The target is a DUF1795 domain-containing protein from Acetobacter, possibly just one domain of it: MRYVFQEAEIDIPGEFRDNSVNVIVVTLEDGSSLSITINRRPSGPDDTIERLMEADLEFAHGEDDGFERLWTRPHTVDGRTAAIAALRLHSGDGAAEQRVVYIKAEATLLKLTATVSNAFTQQQLAALNTIASSFRFTAAS

The starting design is a 90-residue minibinder: SEEVERQFKELVAKAQEALAEAETLKEEEFEAWLEKAKALKKQMLDLLKDNPALPQDDKHVLPALRVMVLDAAFMVNEAIKEAEAKKAQQ

The site spans a set of target strands and a neighboring helix. Binder helix 3 lies across target strand residues V21, V23, T37, T113 and T115, reaches a polar patch at N39, R41 and K111, and meets the target helix around D56 and F59. Binder helix 2 touches target E63, and the loop after it sits by target S91 and G94. All structures and binding outcomes here come from prediction, and none has been measured. Each design is compared with the working design, the best one so far.

Relative to the starting design, L54Q with M68I is predicted to bind about the same. Binder loop residue L54 only grazes target S91, D93 and A95, and glutamine keeps a light touch on S91. In helix 3, isoleucine rests against target V21 as methionine does, so either hydrophobic side chain seems adequate. Neither mutation is kept.

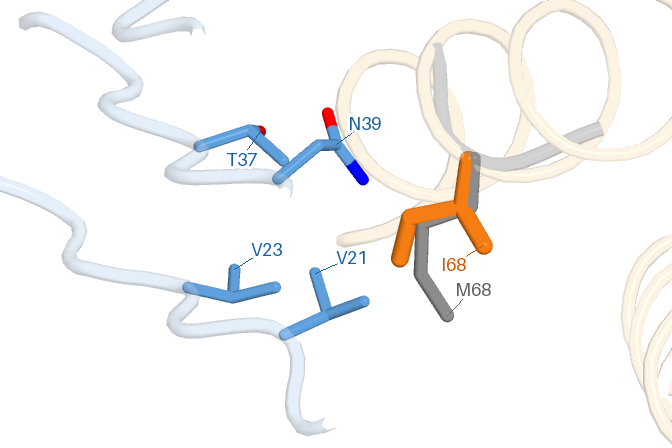
M68I beside target V21, V23, T37 and N39, with the old side chain in gray, the new one in orange and target residues in blue. Dashes in these pictures mark polar contacts in a single prediction; some don't hold up in repeat predictions, and the text doesn't count them.

For H60G, the predicted effect on binding is about nil. The binder's loop histidine has no steady partner on the target, while glycine makes a backbone hydrogen bond to target S35. That bond brings no clear advantage, and the working design stays as it is.

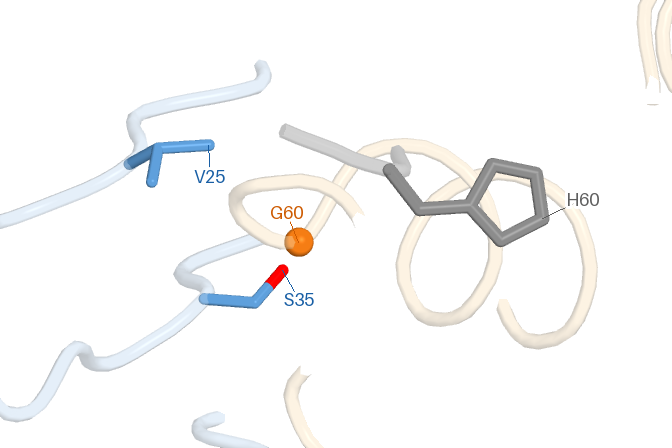
H60G near target V25 and S35, with the old binder laid onto the new pose.

Set against the working design, F74K comes out inferior in predicted binding. F74, in binder helix 3, nestles among target R41, A55, D56 and F59. Lysine still reaches most of these and forms a salt bridge with D56, but it loses A55 and puts a positive charge beside R41. Even a new salt bridge from binder E78 to target R41 fails to compensate. The spot appears to suit a broad, uncharged ring better, so F74 stays.

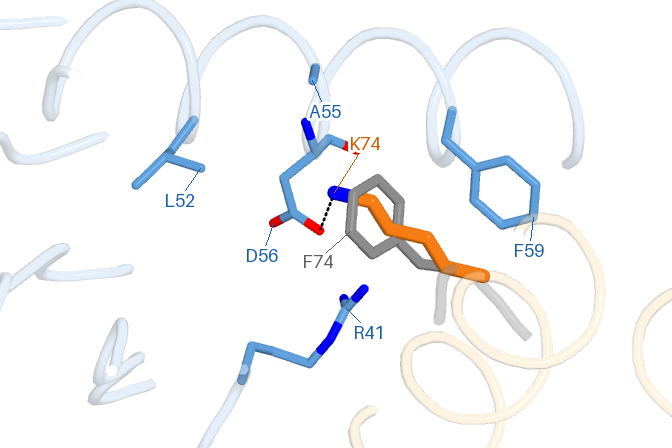
F74K among target R41, L52, A55, D56 and F59.

With A73G, modelled binding stays put. The alanine methyl in binder helix 3 leans on target F59, which glycine hardly reaches. Among other small shifts, binder L45 trades target E63 for F59 and binder L70 picks up target A60, which may cover the loss. The mutation is not carried forward.

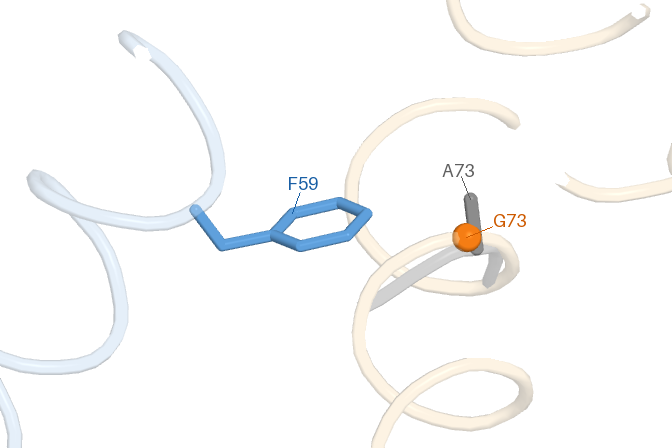
A73G next to target F59.

A binder carrying A53L and A73V is predicted to underperform the working design. In the loop, leucine keeps the backbone hydrogen bond to target S91, adds one to G94 and lies against both. In helix 3, valine still touches target F59, but binder L70 loses F59 and binder F74 loses target A55. A branched valine may crowd its neighbors, though the mutations can't be judged separately. Both are dropped.

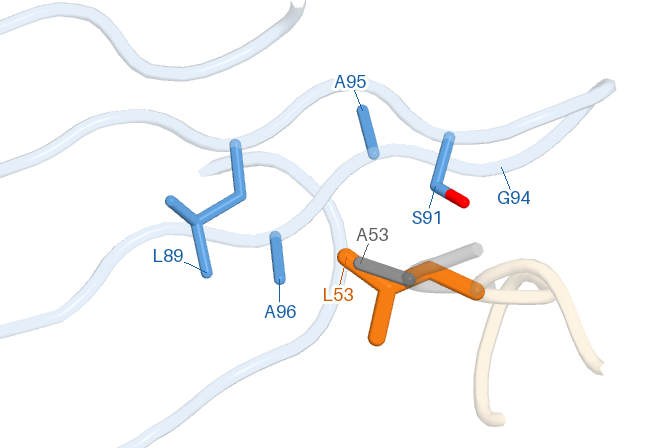
A53L beside target L89, S91, G94, A95 and A96.

My read on K41A is a predicted loss in affinity. Binder K41, in helix 2, only brushes target F59 and E63, and alanine has no steady contact at all. Such light contacts don't explain much, though longer-range attraction between the lysine and E63 could matter. The lysine stays.

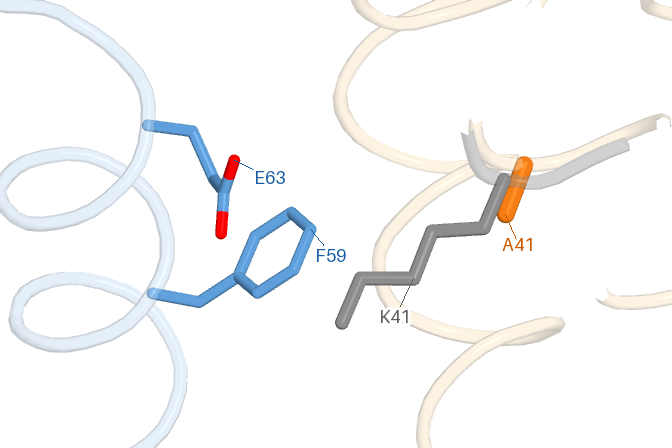
Binder K41A near target F59 and E63.

Compared with the working design, A53G is expected to bind about equally well. Alanine's backbone hydrogen bond to target S91 disappears, and glycine finds no lasting replacement. That suggests the binder loop gets little from this particular bond. The mutation is not kept.

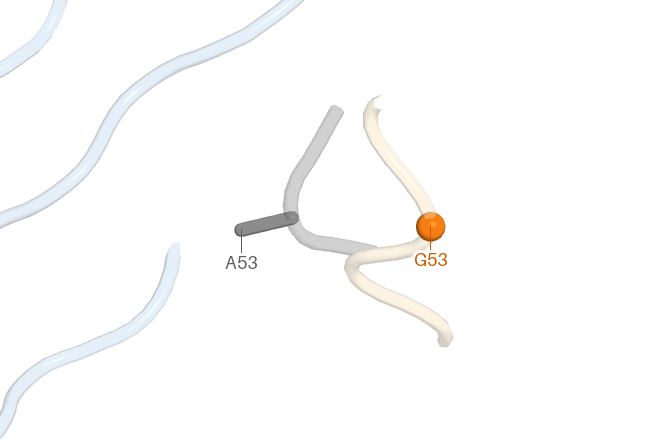
A53G with the old binder laid onto the new pose and no target residue close enough to draw.

For A53I with D58Q, the predicted effect is favorable. Isoleucine gives up the backbone bond to target S91 and settles against A96. Further along the binder loop, D58 has no steady contact, whereas glutamine hydrogen-bonds to the backbones of target S33 and S117 and to the S117 side chain, while lying against S33 and V116. Binder K59 also comes to rest on target S33.

Glutamine is longer than aspartate and can donate hydrogen bonds as well as accept them, which plausibly lets it tie the loop to these strands. Still, the credit belongs to the pair, and both mutations enter the working design.

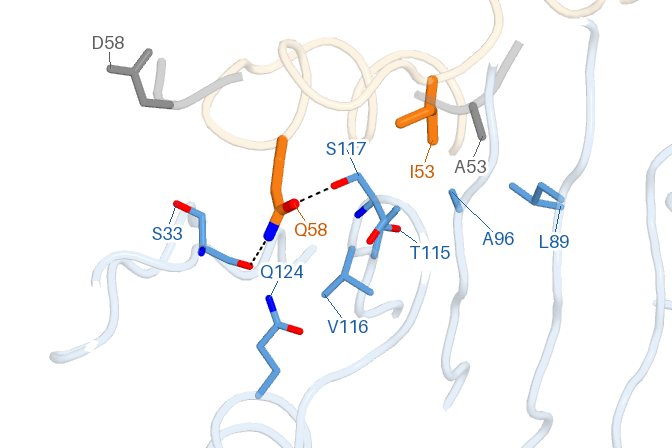
D58Q and A53I with target S33, L89, A96, V116 and S117, the old binder laid onto the new pose.

Next to this updated working design, P63A is computed to be the inferior binder. Alanine touches target T115 just as the proline in helix 3 does. The differences lie in the preceding loop, where binder I53 gains contact with target L89 and S91 but binder Q58 loses its hydrogen bonds to target S33 and S117. I infer that the rigid proline helps position the loop. P63 stays.

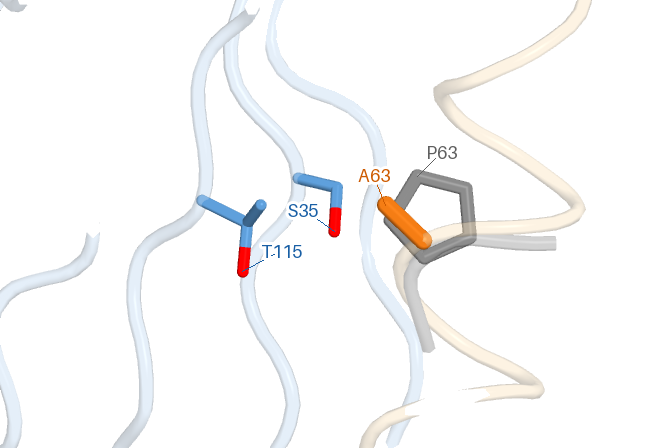
P63A beside target S35 and T115.

With K59Y and D71V, predicted binding goes down sharply. Beforehand, binder loop residue K59 hydrogen-bonds to the backbone of target G31 and touches S33, while D71 in helix 3 forms salt bridges with target R41 and K111. The mutant can't be placed reliably on the target, so there are no new contacts to interpret. Taking an acid away from basic partners is a likely cost, but the tyrosine may contribute too. Neither is kept.

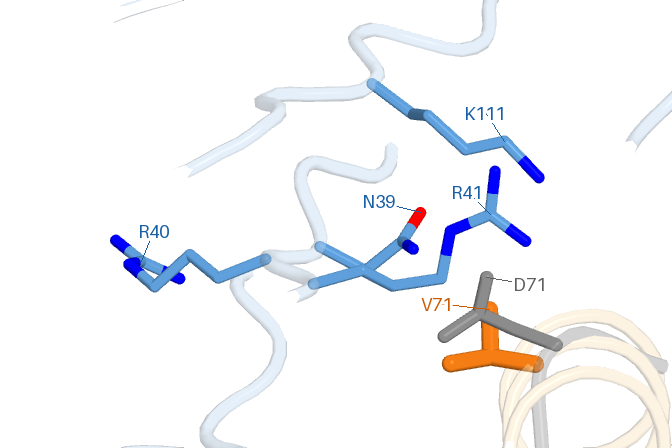
D71V with target N39, R40, R41 and K111.

The design carrying M75Q and A79K outperforms the working design in modelled binding. Both lie in helix 3. Glutamine sits against target R41 as methionine does, and position 79 has no steady contact before or after. Elsewhere, binder Q16 gains a hydrogen bond to target N19 and binder P63 reaches target S35, while binder Q58 loses its bond to the target S117 backbone. A polar amide may be a better neighbor for arginine, but the local contacts don't really explain the gain. Both mutations are carried forward.

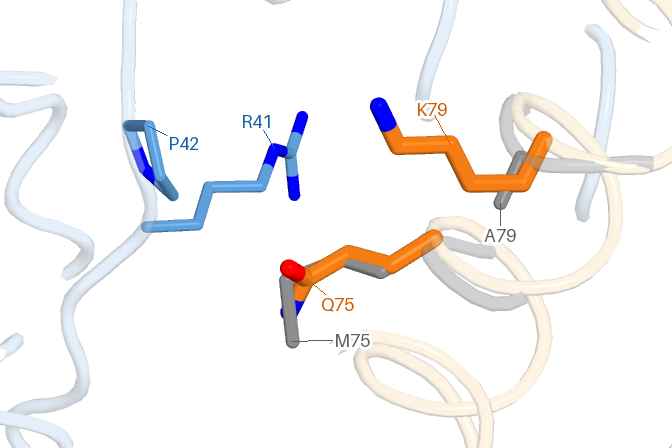
M75Q and A79K near target R41 and P42.

I read D71N as a large loss in predicted affinity. The binder aspartate hydrogen-bonds to target N39 and forms salt bridges with R41 and K111. Asparagine still touches N39 and hydrogen-bonds to R41, but the salt bridges are gone, and binder P63 and A64 lose target S35 and T37 respectively. Since the side chains are nearly the same size, this points to the negative charge itself, which apparently outweighs any repulsion from nearby target D56. D71 stays.

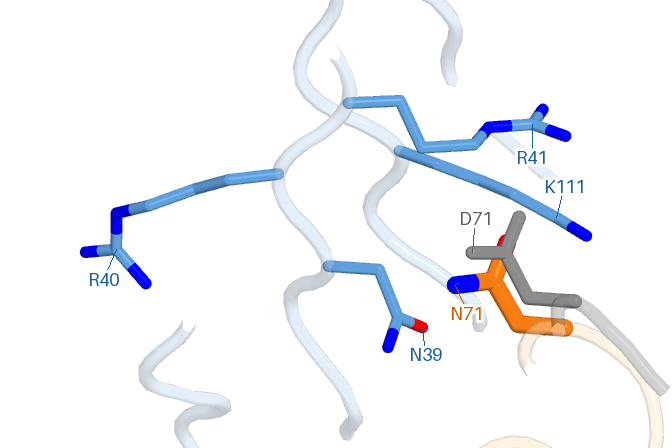
D71N with target N39, R40, R41 and K111.

Relative to the working design, L54S with A64G is predicted to bind worse. Serine loses the loop leucine's glancing contacts with target D93, G94 and S117. In helix 3, A64 fits against target V23 and T37, which glycine merely skims, and binder Q16 also loses its bond to target N19. Both mutations remove nonpolar surface and could add flexibility, so I can't assign the loss to either. Both are dropped.

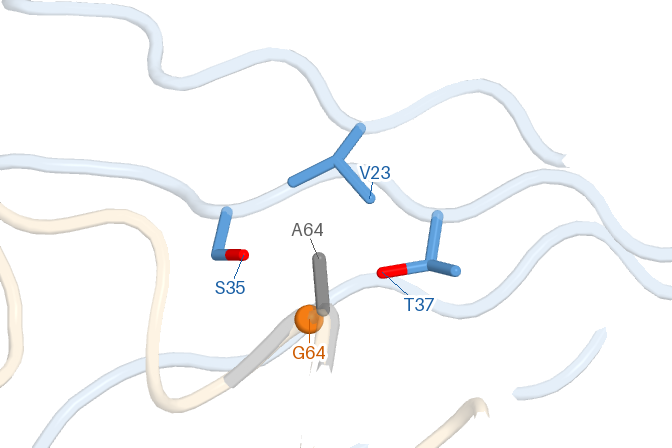
A64G over target V23, S35 and T37.

For D71K with F74Y, the prediction is strongly unfavorable. No trustworthy bound arrangement emerges. The lysine replaces the binder acid that pairs with target R41 and K111, so charge repulsion is a reasonable guess, in line with the other substitutions at 71. Tyrosine adds a hydroxyl to the ring that normally sits by target A55, D56 and F59, and its own effect is unknown. Neither is kept.

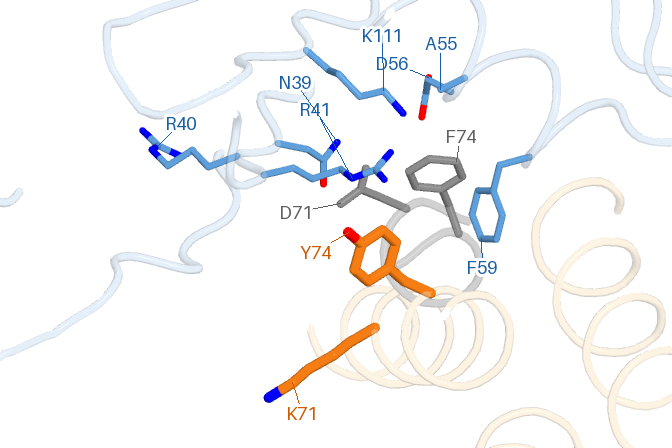
F74Y and D71K with target N39, R41, A55, D56, F59 and K111.

When H60G is set against the current working design, its predicted binding is superior. Histidine again has no steady contact, and glycine only grazes target V25, but binder Q58 regains its hydrogen bond to the target S117 backbone. Glycine's backbone freedom may help the loop seat Q58. That would also fit its neutral result in the starting design, which has aspartate at 58. H60G joins the working design.

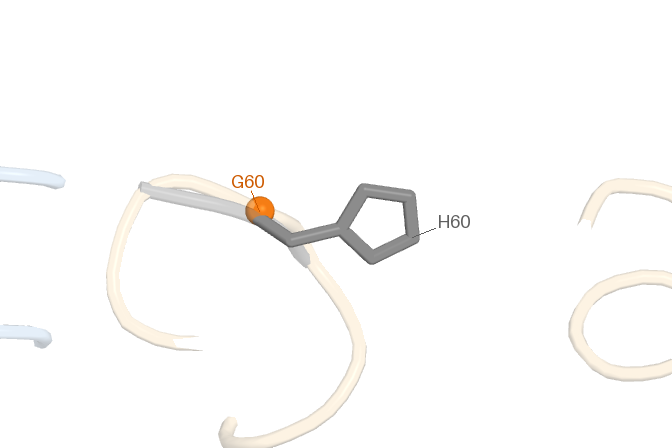
H60G, with no target residue close enough to draw.

With M68A and N77H, computed binding goes down. Both are in helix 3. Methionine lies against target V21, while alanine makes only faint contact with V21, T37 and N39. Histidine keeps asparagine's contact with target F59. A few contacts form elsewhere, but binder K41 loses a salt bridge to target E63, and binder K49 and I53 let go of target S91 and S117 respectively. Poorer coverage of V21 is a plausible cause, though histidine could share the blame. Both are dropped.

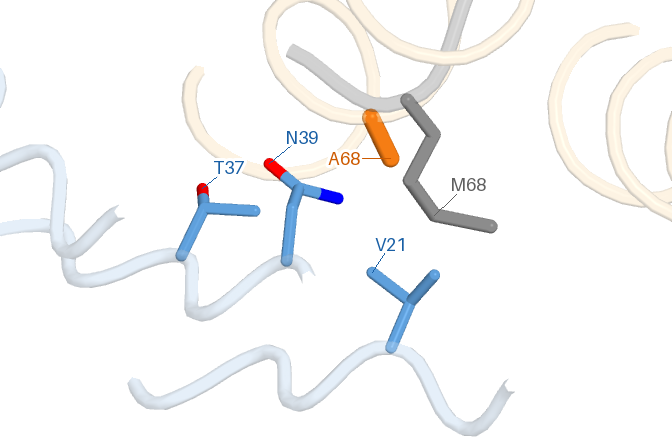
M68A beside target V21, T37 and N39.

A binder carrying L70M and Q90S is predicted to match the working design. In helix 3, methionine takes over leucine's contact with target F59, offering the ring a similar nonpolar surface. Position 90, at the binder's C-terminus, has no steady contact in either form. The working design is unchanged.

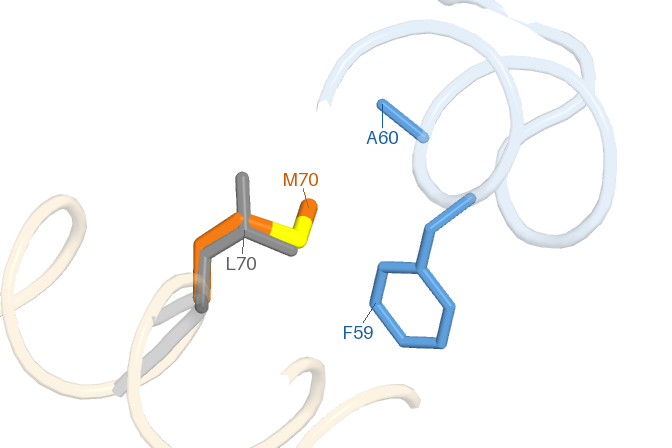
L70M next to target F59 and A60.

My read on M44L with A64G is no real difference in predicted affinity. Neither residue at 44, in helix 2, engages the target. Glycine again loosens the fit against target V23 and T37. Binder K49 and I53 lose target S91 and S117, while binder L54 settles onto target D93. The methyl at 64 is evidently dispensable here, but both the background and the partner mutation differ from the earlier A64G design, so this doesn't pin that loss on L54S. Neither mutation is kept.

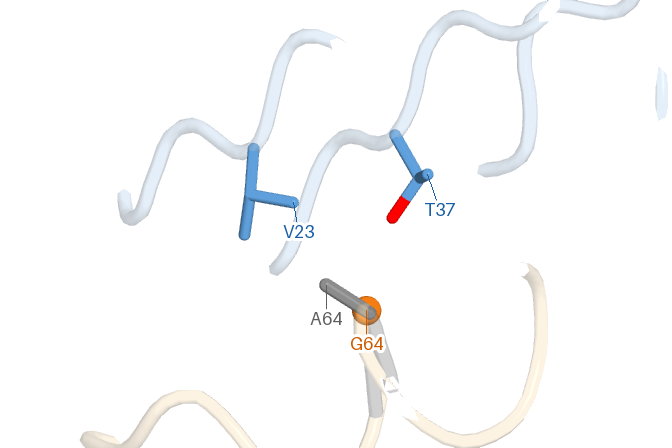
A64G over target V23 and T37.

Compared with the working design, P52E with L54E is expected to bind worse. Binder P52 rests on target S91 and G94, and glutamate shifts to S91 and G92. At 54, glutamate loses leucine's light contacts. The loop's other contacts rearrange: binder I53 moves from target S117 to L89 and S91, and binder Q58 trades its bond to the target S117 side chain for one to the T115 backbone. Losing proline's rigidity or bringing acids near target D93 could be responsible. Both are dropped.

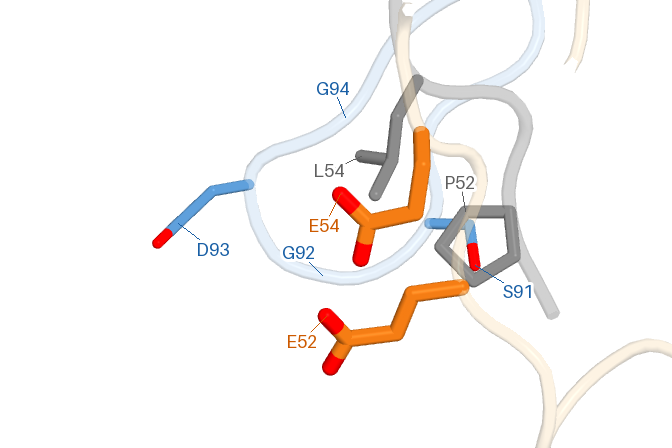
P52E and L54E beside target S91, G92, D93 and G94.

The best design overall carries A53I, D58Q, H60G, M75Q and A79K: SEEVERQFKELVAKAQEALAEAETLKEEEFEAWLEKAKALKKQMLDLLKDNPILPQDQKGVLPALRVMVLDAAFQVNEKIKEAEAKKAQQ

It is predicted to bind far better than the starting design, and its interface is modelled with confidence.

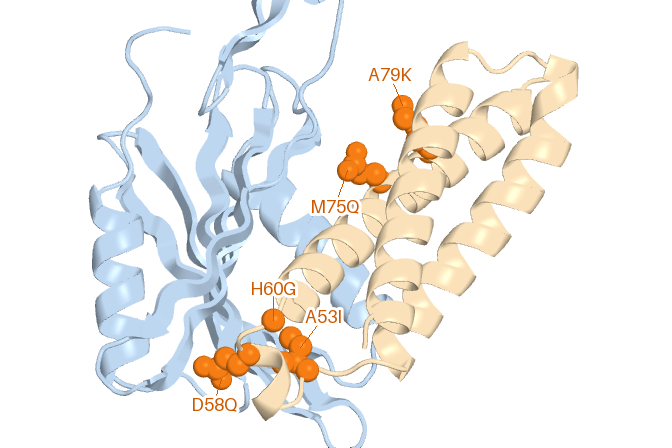
The whole final complex, with the target in pale blue, the binder in pale orange and side chains that differ from the start as orange spheres.

What the predictions favor most clearly is a negative charge at binder position 71, where aspartate meets target R41, K111 and N39. Every design without it fares far worse, even with asparagine as the only change. Around it, helix 3 should supply nonpolar surface: phenylalanine at 74 for target A55 and F59, leucine or methionine at 70 for F59, and probably methionine or isoleucine at 68 for V21. Alanine serves at binder 64 and 73, and binder V67 covers target T37 and T113, although it goes untested.

In the binder loop, the favored combination is isoleucine at 53, glutamine at 58 to hydrogen-bond with target S33 and S117, and glycine at 60, followed by proline at 63 in helix 3. The predictions also favor keeping binder K41 near target E63, and taking Q75 and K79 as a pair near target R41. They argue against neutralizing or reversing the charge at 71, putting lysine at 74, and placing glutamates at 52 and 54 together. The pairs A53L with A73V, L54S with A64G, and M68A with N77H are also predicted to cost binding.